How do you grip a surface that mixes greasy side chains, arginines and exposed backbone? Nonpolar groups need cover, while polar groups need a partner to replace the water they lose. That is the problem posed by a mostly helical site on the magnesium transporter MgtE intracellular domain-containing protein from Leptospirillum.

The target sequence, possibly one domain of the protein: MSNVSGLHALRFLGRALLFWLCLLFQQGMDSPTMALAGTSREPALSPDDRLALARKEEKRLLEIRQDLRRQIEMNRKIERAIDRDRKFAEKLESKKMQHLIAIYEKMAPRTAASQINIMPRKLVAVLIAGMNPRKASRIMRYVDPKVAVRITTDLTSRPVTVRDLKRSP

The starting design, a 66-residue minibinder that meets the site with two helices: MSDISGLSPEELRRAIEFYRELAVGVVDNMRRNAGSPNGPANDRELRKALPALLQRIAELEAELRR

Predicted complex (target, then binder):
């Protein structure tokens, strides 16, 4: 499931916007200078015109801030709902996977390897990662070389998981 | 990149054991397939896998040393 990757991108985008707003707030004086340089076609802006421009700018910034606040809150609600659904699905799959791992750990390594050679790639990676390390090693000895490379690639290209670390020997 | 900074020393040691055992299994696979008709092709592919495991182990060992 790659949906978590999309959520992380949305979270980082929100944080980037917040940091960008803080930067703009600190440097707000420089931004009006650049805009004023582009609009100084006439000799000088009257004090009343400068005040009117500043009030329009302040109102616009407040509206932007409100919109960003709403977007941040909506993203947080969506993130929590997706995270909750993800955690529930992970518990269901973990229970089924634990039963499958136990079956393969009890097999002779050569027999397990012959079945693993013909299994779907995603299933194999999770199965091996969840096994007792010595059992996984013995199975890796007997799998087809292409399968061994595939398993290794999958297990070294993803984050280290703690589930294998909590299993009893 | 792998993010291993959140693992306890015990978790790091267990992860190192896991990847070391996988590396042993890959080496054993290479030894079993030496001299087979498909040996040269299989050996080339397996030699790509072993460095990745050794690199993961080195990363974990470096983090454990901190």
């Amino acid at each position: 499931m790659s949906n978590v990757s999309g959520l992380h991108a949305l979270r980082f985008l929100g944080r980037a916007l917040l940091f960008w707003l803080c930067l703009l707030f600190q440097q707000g004086m420089d931004s009006p200078t650049m805009a004023l340089a582009g609009t100084s076609r006439e000799p000088a802006l009257s004090p009343d015109d400068r005040l009117a421009l500043a009030r329009k700018e302040e109102k616009r910034l407040l509206e932007i801030r409100q919109d960003l606040r709403r977007q941040i809150e909506m993203n947080r609600k969506i993130e929590r709902a997706i995270d909750r659904d993800r955690k529930f699905a992970e518990k269901l799959e973990s229970k089924k996977m634990q039963h499958l791992i136990a079956i393969y750990e009890k097999m002779a390594p050569r027999t397990a390897a012959s079945q693993i050679n013909i299994m779907p790639r995603k299933l194999v990676a999770v199965l091996i990662a969840g096994m007792n390390p010595r059992k996984a090693s013995r199975i890796m000895r007997y799998v087809d070389p292409k399968v061994a490379v595939r398993i290794t690639t999958d297990l070294t290209s993803r984050p280290v998981t703690v589930r294998d670390l909590k299993r009893s020997p | 990149m792998s993010d291993i900074s959140g693992l306890s020393p015990e978790e790091l040691r267990r992860a190192i054991e896991f990847y070391r055992e996988l590396a042993v299994g890959v080496v054993d696979n290479m030894r079993r397939n030496a001299g087979s008709p498909n040996g040269p092709a299989n050996d080339r592919e397996l030699r790509k896998a072993l460095p990745a495991l050794l690199q993961r182990i080195a990363e974990l060992e470096a983090e454990l040393r901190r």

All structures and binding outcomes here are computed predictions, not measurements. Each mutant is made from the best design so far, the incumbent, and compared with it. Mutations are always in the binder, and carry forward only when the mutant takes over.

Problem: What do D28E and R32E do in the binder's first helix?

Solution: They are predicted to improve binding, and both are kept. Position 28 still rests against target R141 but gives up its salt bridge, which E32 now makes. Replacing R32 costs a hydrogen bond to the R141 backbone and removes a positive charge near target R110. The altered charge pattern may help in this design, though neither mutation can be credited alone.

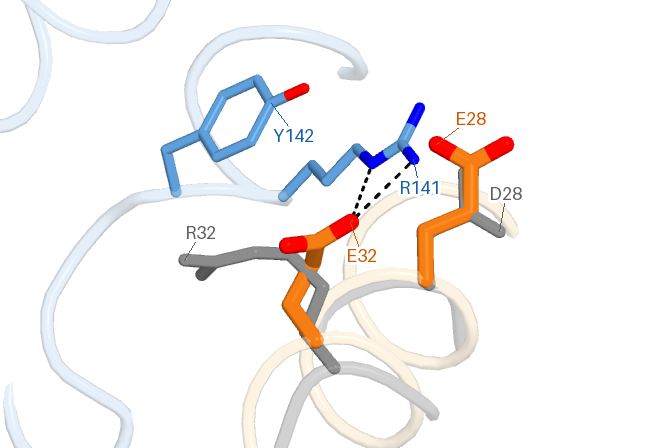
R32E and D28E beside target R141 and Y142, with old side chains gray, new ones orange and target residues blue. Here and below, any dashes link polar atoms that lie close in one sampled model; the text goes by what most predictions agree on, which may be fewer bonds.

Problem: How does the binder fare with A15W in the first helix and L53H in the second?

Solution: Predicted affinity decreases sharply. Despite its size, W15 only grazes target A129 and V160. L53 lies against target T152 and T156, whereas histidine keeps only T152. A polar ring may cover the threonine methyl groups less well than leucine, but the tryptophan could also be responsible.

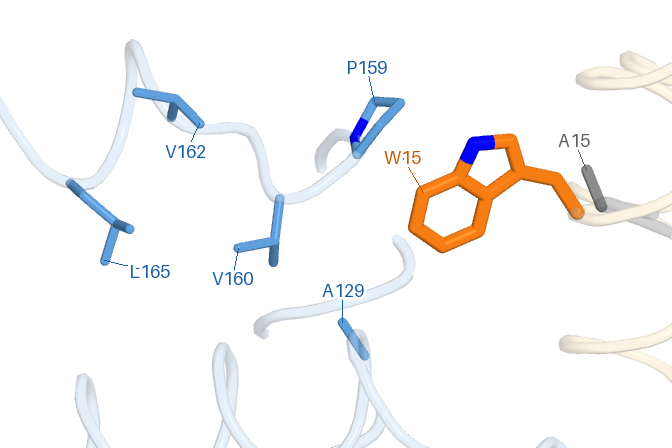
A15W near target A129, V160 and L165.

Problem: What follows from R14K and N29D, both in the first helix?

Solution: The mutant is far less likely to bind, by the model, and cannot be placed reliably on the target. In the incumbent, R14 hydrogen-bonds to the backbone of target L165, and N29 to that of M140, R141 and V143. Aspartate has asparagine's shape but cannot donate hydrogen bonds to backbone carbonyls, a plausible cause that this pair does not isolate.

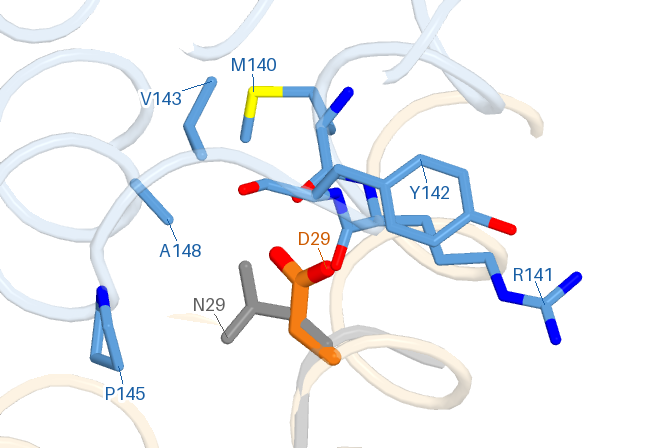
N29D laid onto the earlier pose, near target M140, R141 and V143.

Problem: Suppose E28D is combined with A52I in the second helix?

Solution: Predicted affinity is lower. I52 adds target T152 to alanine's contact with T156, but the binder shifts, and D28 forms a salt bridge with target R65. Binder N33, L46 and L53 lose touch with target P145, V149 and T156, respectively, while binder E17 approaches the like-charged target E79. These costs may outweigh the local gains.

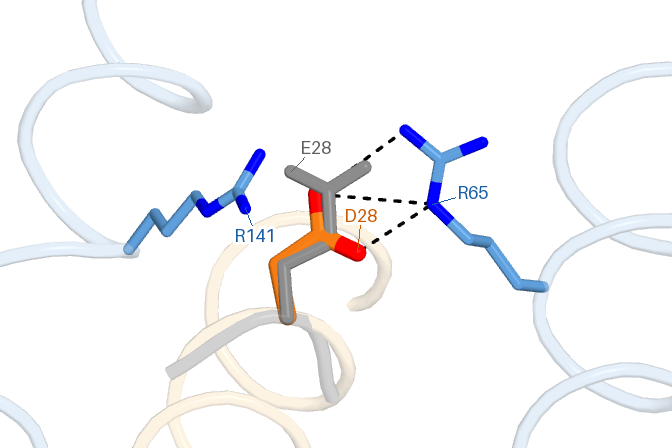
E28D with target R65 and R141, the old binder laid onto the new pose.

Problem: What about the second-helix neighbors P51D and A52R?

Solution: Predicted affinity increases, making this the new incumbent. Position 51 has no lasting contact with the target before or after. At 52, alanine's contact with target T156 gives way to an arginine that lies against T153 and hydrogen-bonds to it. A long donor reaching a polar partner is an attractive explanation, although removing a proline from the helix could also help.

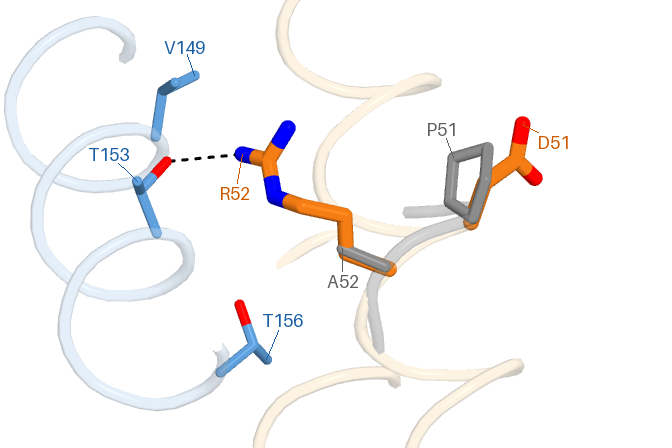
A52R and P51D with target V149, T153 and T156.

Problem: How do S2A, in the N-terminal loop, and R56Y, in the second helix, affect the design?

Solution: Predicted affinity is about the same, so the incumbent stays. Tyrosine loses arginine's hydrogen bonds to the backbone of target T156 and R158, but touches T156 and V162. A2 only brushes target P159, while binder G6 and L7 pick up target R163. Gains and losses may cancel.

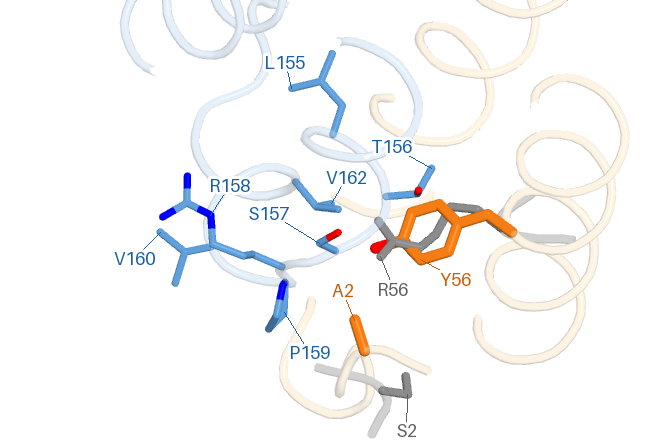
R56Y and S2A near target T156, R158, P159 and V162.

Problem: What happens when E28D and E32R restore the starting residues at those positions?

Solution: The reversal is predicted to be harmless, though it is not adopted. D28 still touches target R141, while R32 loses the salt bridge to it and again sits near target R110. Binder L46 and A49 gain contacts with target P145 and V149, perhaps compensating. The earlier advantage of the glutamates seems to depend on the surrounding design.

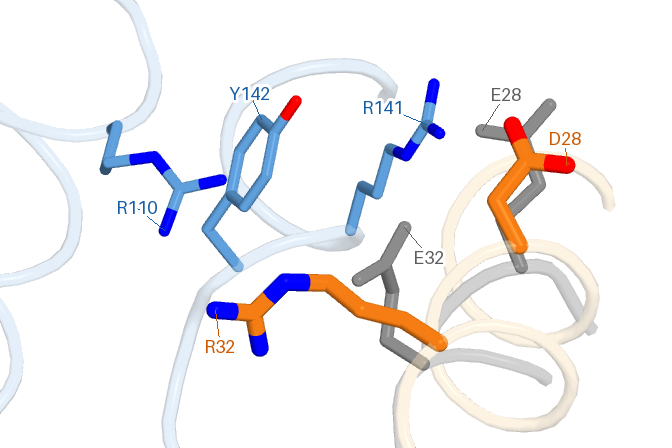
E32R and E28D with target R110, R141 and Y142.

Problem: What comes of moving the aromatic ring along the first helix with F18L and L22W?

Solution: This is predicted to impair binding severely. F18 spans target I128, A129, P133 and L155, of which leucine retains only P133. W22 reaches well beyond target M140, touching I128, A136, I151 and L155 and hydrogen-bonding to T152. New contacts need not mean a better fit: the lost phenylalanine may be costly, or the tryptophan too bulky.

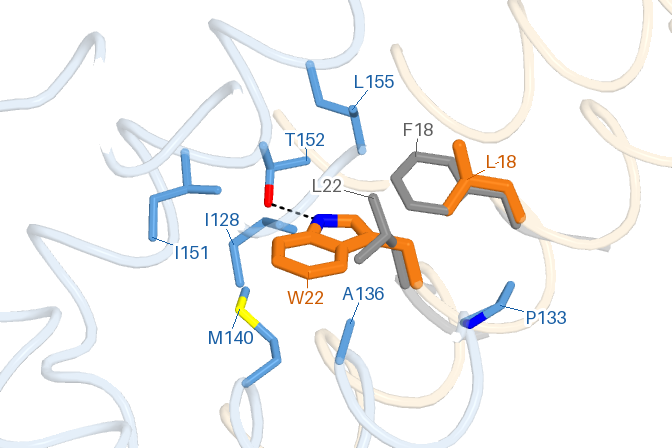
L22W and F18L among target I128, P133, M140, T152 and L155.

Problem: And if the first helix takes A15S and L22V?

Solution: Predicted affinity hardly moves. S15, like alanine, stays at the fringe of the interface. V22 preserves the contact with target M140 and adds L155, suggesting that a smaller nonpolar side chain is enough for this greasy spot.

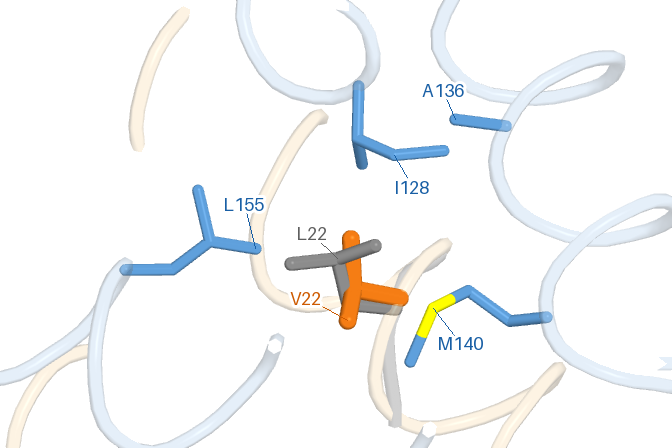
L22V near target M140 and L155.

Problem: What is the effect of neutralizing two first-helix charges with R14Q and E21Q?

Solution: The pair is predicted to be harmless. Position 14 only skims target L165 in either design. Q21 loses the salt bridge to target R134 but still lies along P133 and R134 and keeps its backbone hydrogen bond to S137. The charge appears dispensable, perhaps because water competes well for both partners.

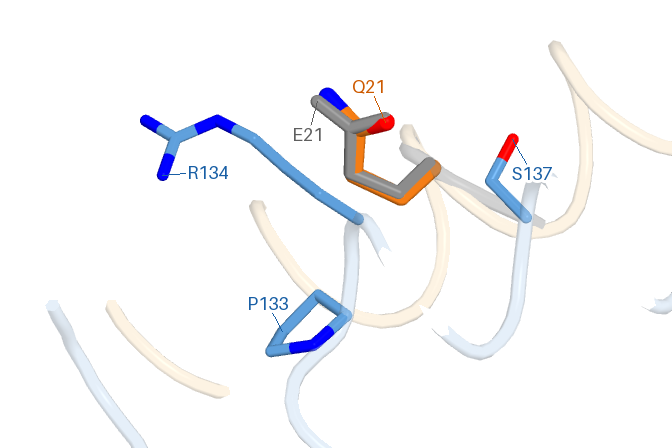
E21Q beside target P133, R134 and S137.

Problem: How does the first helix respond to F18H and G25P?

Solution: Predicted affinity is far lower, and no trustworthy bound arrangement emerges. Histidine would put a polar ring on the nonpolar target patch that F18 covers. Proline would add bulk and remove a backbone NH at G25, where the helix comes close enough to hydrogen-bond to target S137. Either could plausibly disrupt the interface.

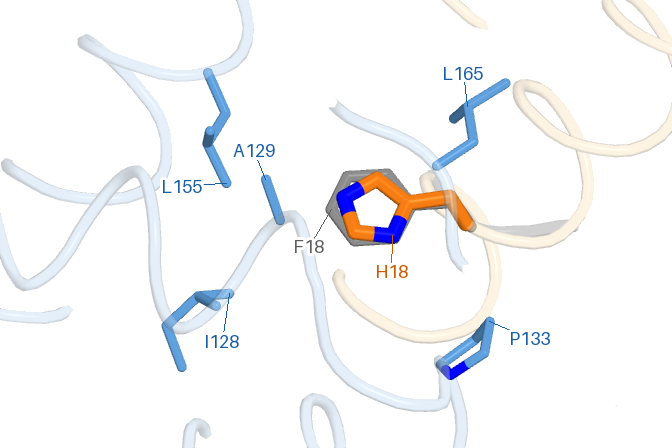
F18H laid onto the earlier pose, among target I128, A129, P133 and L155.

Problem: What do the loop mutation D3S and the second-helix mutation A49L bring?

Solution: They are predicted to be harmful. Position 3 touches target P159 either way. L49 extends from target T152 to V149 and T153, while binder R52 loses its hydrogen bond to T153. The larger side chain may be crowding out a useful polar interaction.

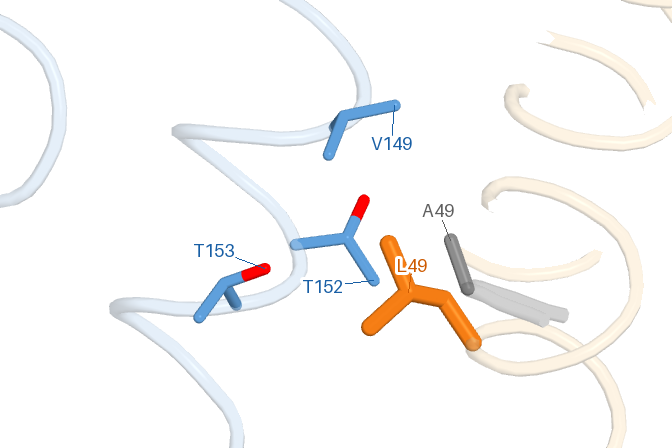
A49L against target V149, T152 and T153.

Problem: Where does pairing L7F in the loop with N29I lead?

Solution: The model makes this mutant much less likely to bind. F7 finds target V162 and R163. I29 sits against target M140, R141 and P145, but its hydrocarbon side chain cannot make asparagine's hydrogen bonds to the backbone. Nearby, binder E32 and N33 lose target Y142 and P145. Together with N29D, this points to a need for the amide, though both mutants carry a second mutation.

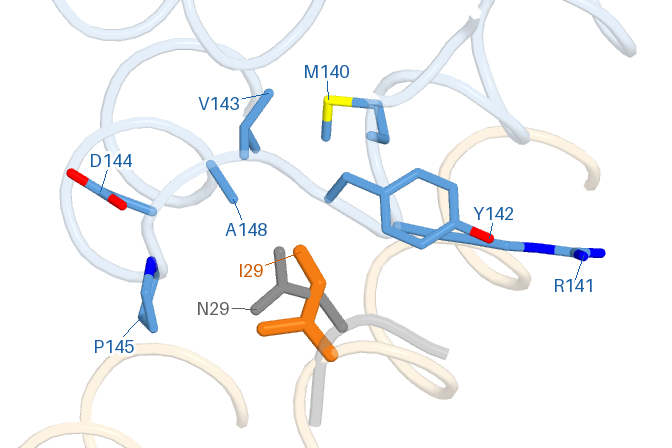
N29I beside target M140, R141, V143 and P145.

Problem: What if E28M is made together with L53Q?

Solution: Predicted affinity decreases steeply, with the binder's placement too uncertain to read contacts from. In the incumbent, E28 leans on target R141, and L53 on T152 and T156. As with L53H, a polar residue replaces the leucine, so lost nonpolar packing is a reasonable suspect. A role for the methionine cannot be excluded.

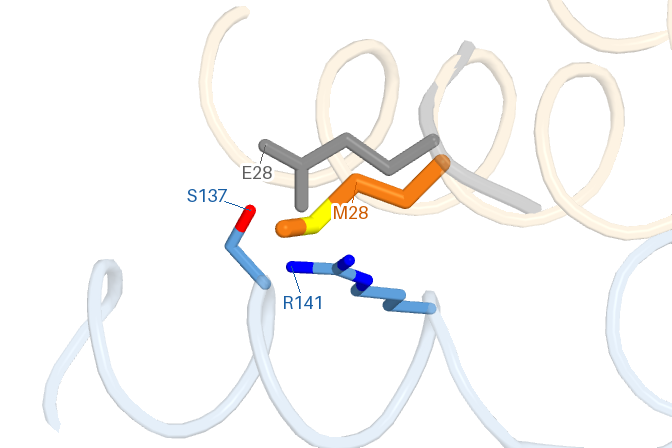
E28M laid onto the earlier pose, near target S137 and R141.

Problem: How do E17D and E32K play out along the first helix?

Solution: Predicted binding is essentially unchanged. K32 keeps target Y142 but loses both contact and salt bridge with R141. Meanwhile D17 pairs with target R134, where glutamate had only grazed P133. One salt bridge may replace the other, or neither may contribute much.

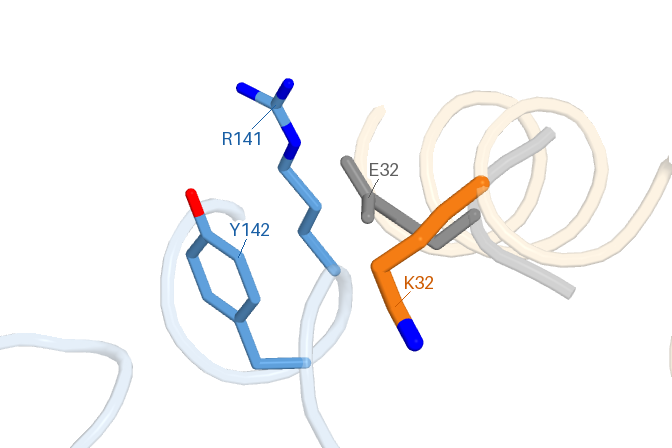
E32K with target R141 and Y142.

Problem: What results from V24L in the first helix and R56V in the second?

Solution: The mutant is about as likely to bind as the incumbent, by the model. Position 24 scarcely reaches target S137 with either side chain. V56 stays against target T156 without arginine's hydrogen bonds to the backbone, which suggests, as R56Y does, that those bonds are optional.

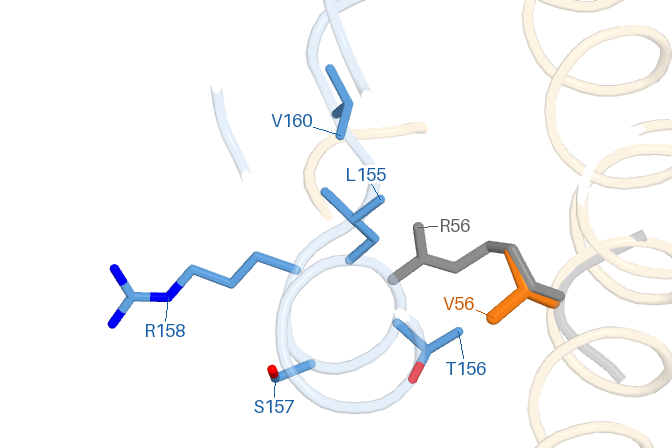
R56V near target T156 and R158.

Problem: What does the model make of E21H plus E45D in the second helix?

Solution: Predicted affinity holds level. Like glutamine, H21 keeps the contacts with target P133, R134 and S137 while giving up the salt bridge. D45 settles against target P145 and V149, as binder L46 moves from V149 to P145. The contacts seem to be redistributed with little net effect.

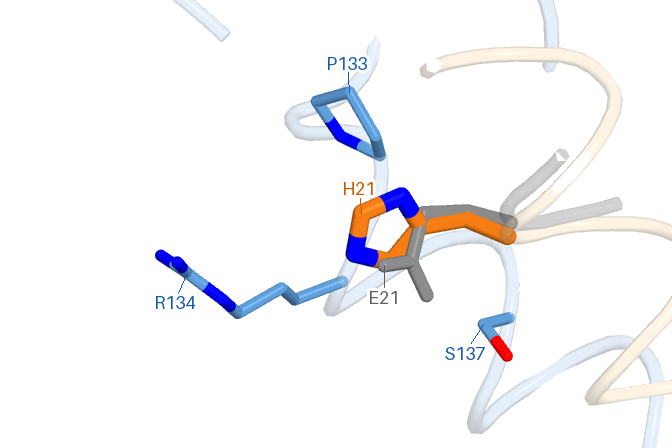
E21H beside target P133, R134 and S137.

Problem: What happens when E17R and E28R reverse two charges in the first helix?

Solution: The mutations are predicted to be harmless. Position 17 remains only marginally in touch with target P133. R28 still lies against target R141, despite their like charges. The contacts do not explain why that repulsion has so little effect.

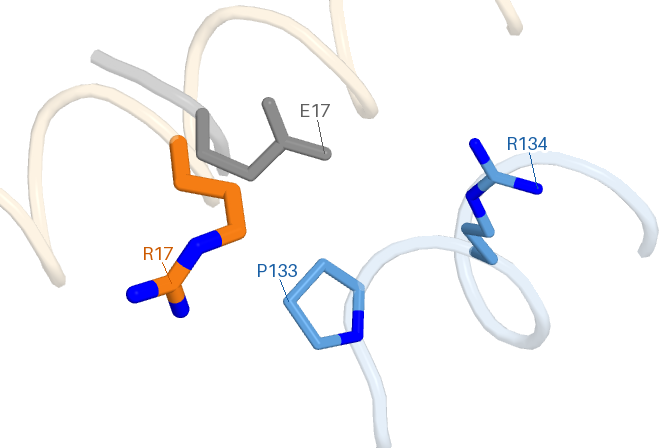
E17R near target P133 and R134.

Problem: How does R56Y fare alongside E11Q, early in the first helix?

Solution: There is no appreciable change in predicted affinity, and the incumbent stands. Q11 trades contact with target V162 for a glancing touch on R163. Y56 again keeps target T156 without the backbone hydrogen bonds, while binder D3 and L53 slip off target P159 and T156. This end of the interface appears forgiving.

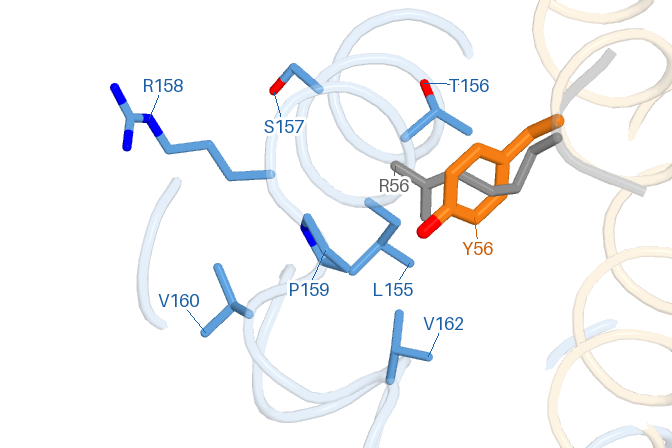
R56Y with target T156, R158 and V162.

The best design overall carries D28E, R32E, P51D and A52R, and has a confidently modelled interface and higher predicted affinity than the start.

Its sequence: MSDISGLSPEELRRAIEFYRELAVGVVENMRENAGSPNGPANDRELRKALDRLLQRIAELEAELRR

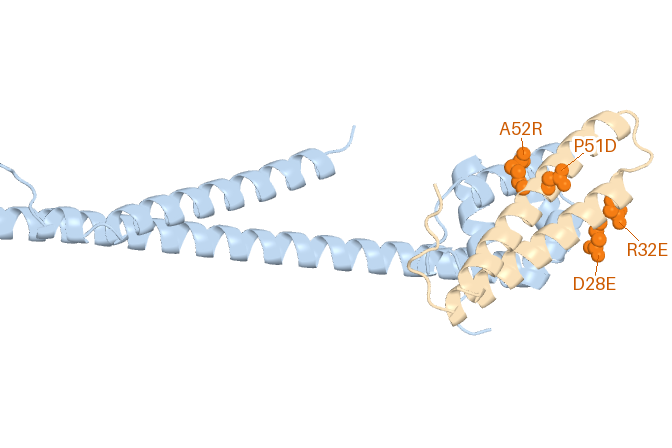
The final complex, with the target pale blue, the binder pale orange and side chains that differ from the start as orange spheres.

So what does this target want? Since the mutations come in pairs, each position's role is an inference. The predictions favor a phenylalanine at binder position 18, covering target I128, A129, P133 and L155, and an asparagine at 29, bonding to the target backbone at M140, R141 and V143. They also favor leucine at 53, against target T152, and a modest nonpolar residue, leucine or valine, at 22, beside target M140. Arginine at 52, reaching target T153, is favored in company with aspartate in place of proline at 51. Positions 25 and 49 look best left small.

The predictions are more permissive about the charges at binder positions 17, 21, 28 and 32, and about the side chain at 56. They disfavor designs that replace F18 or N29, make 53 polar, put proline at 25, or add bulk at 22 or 49, even when that bulk creates new contacts.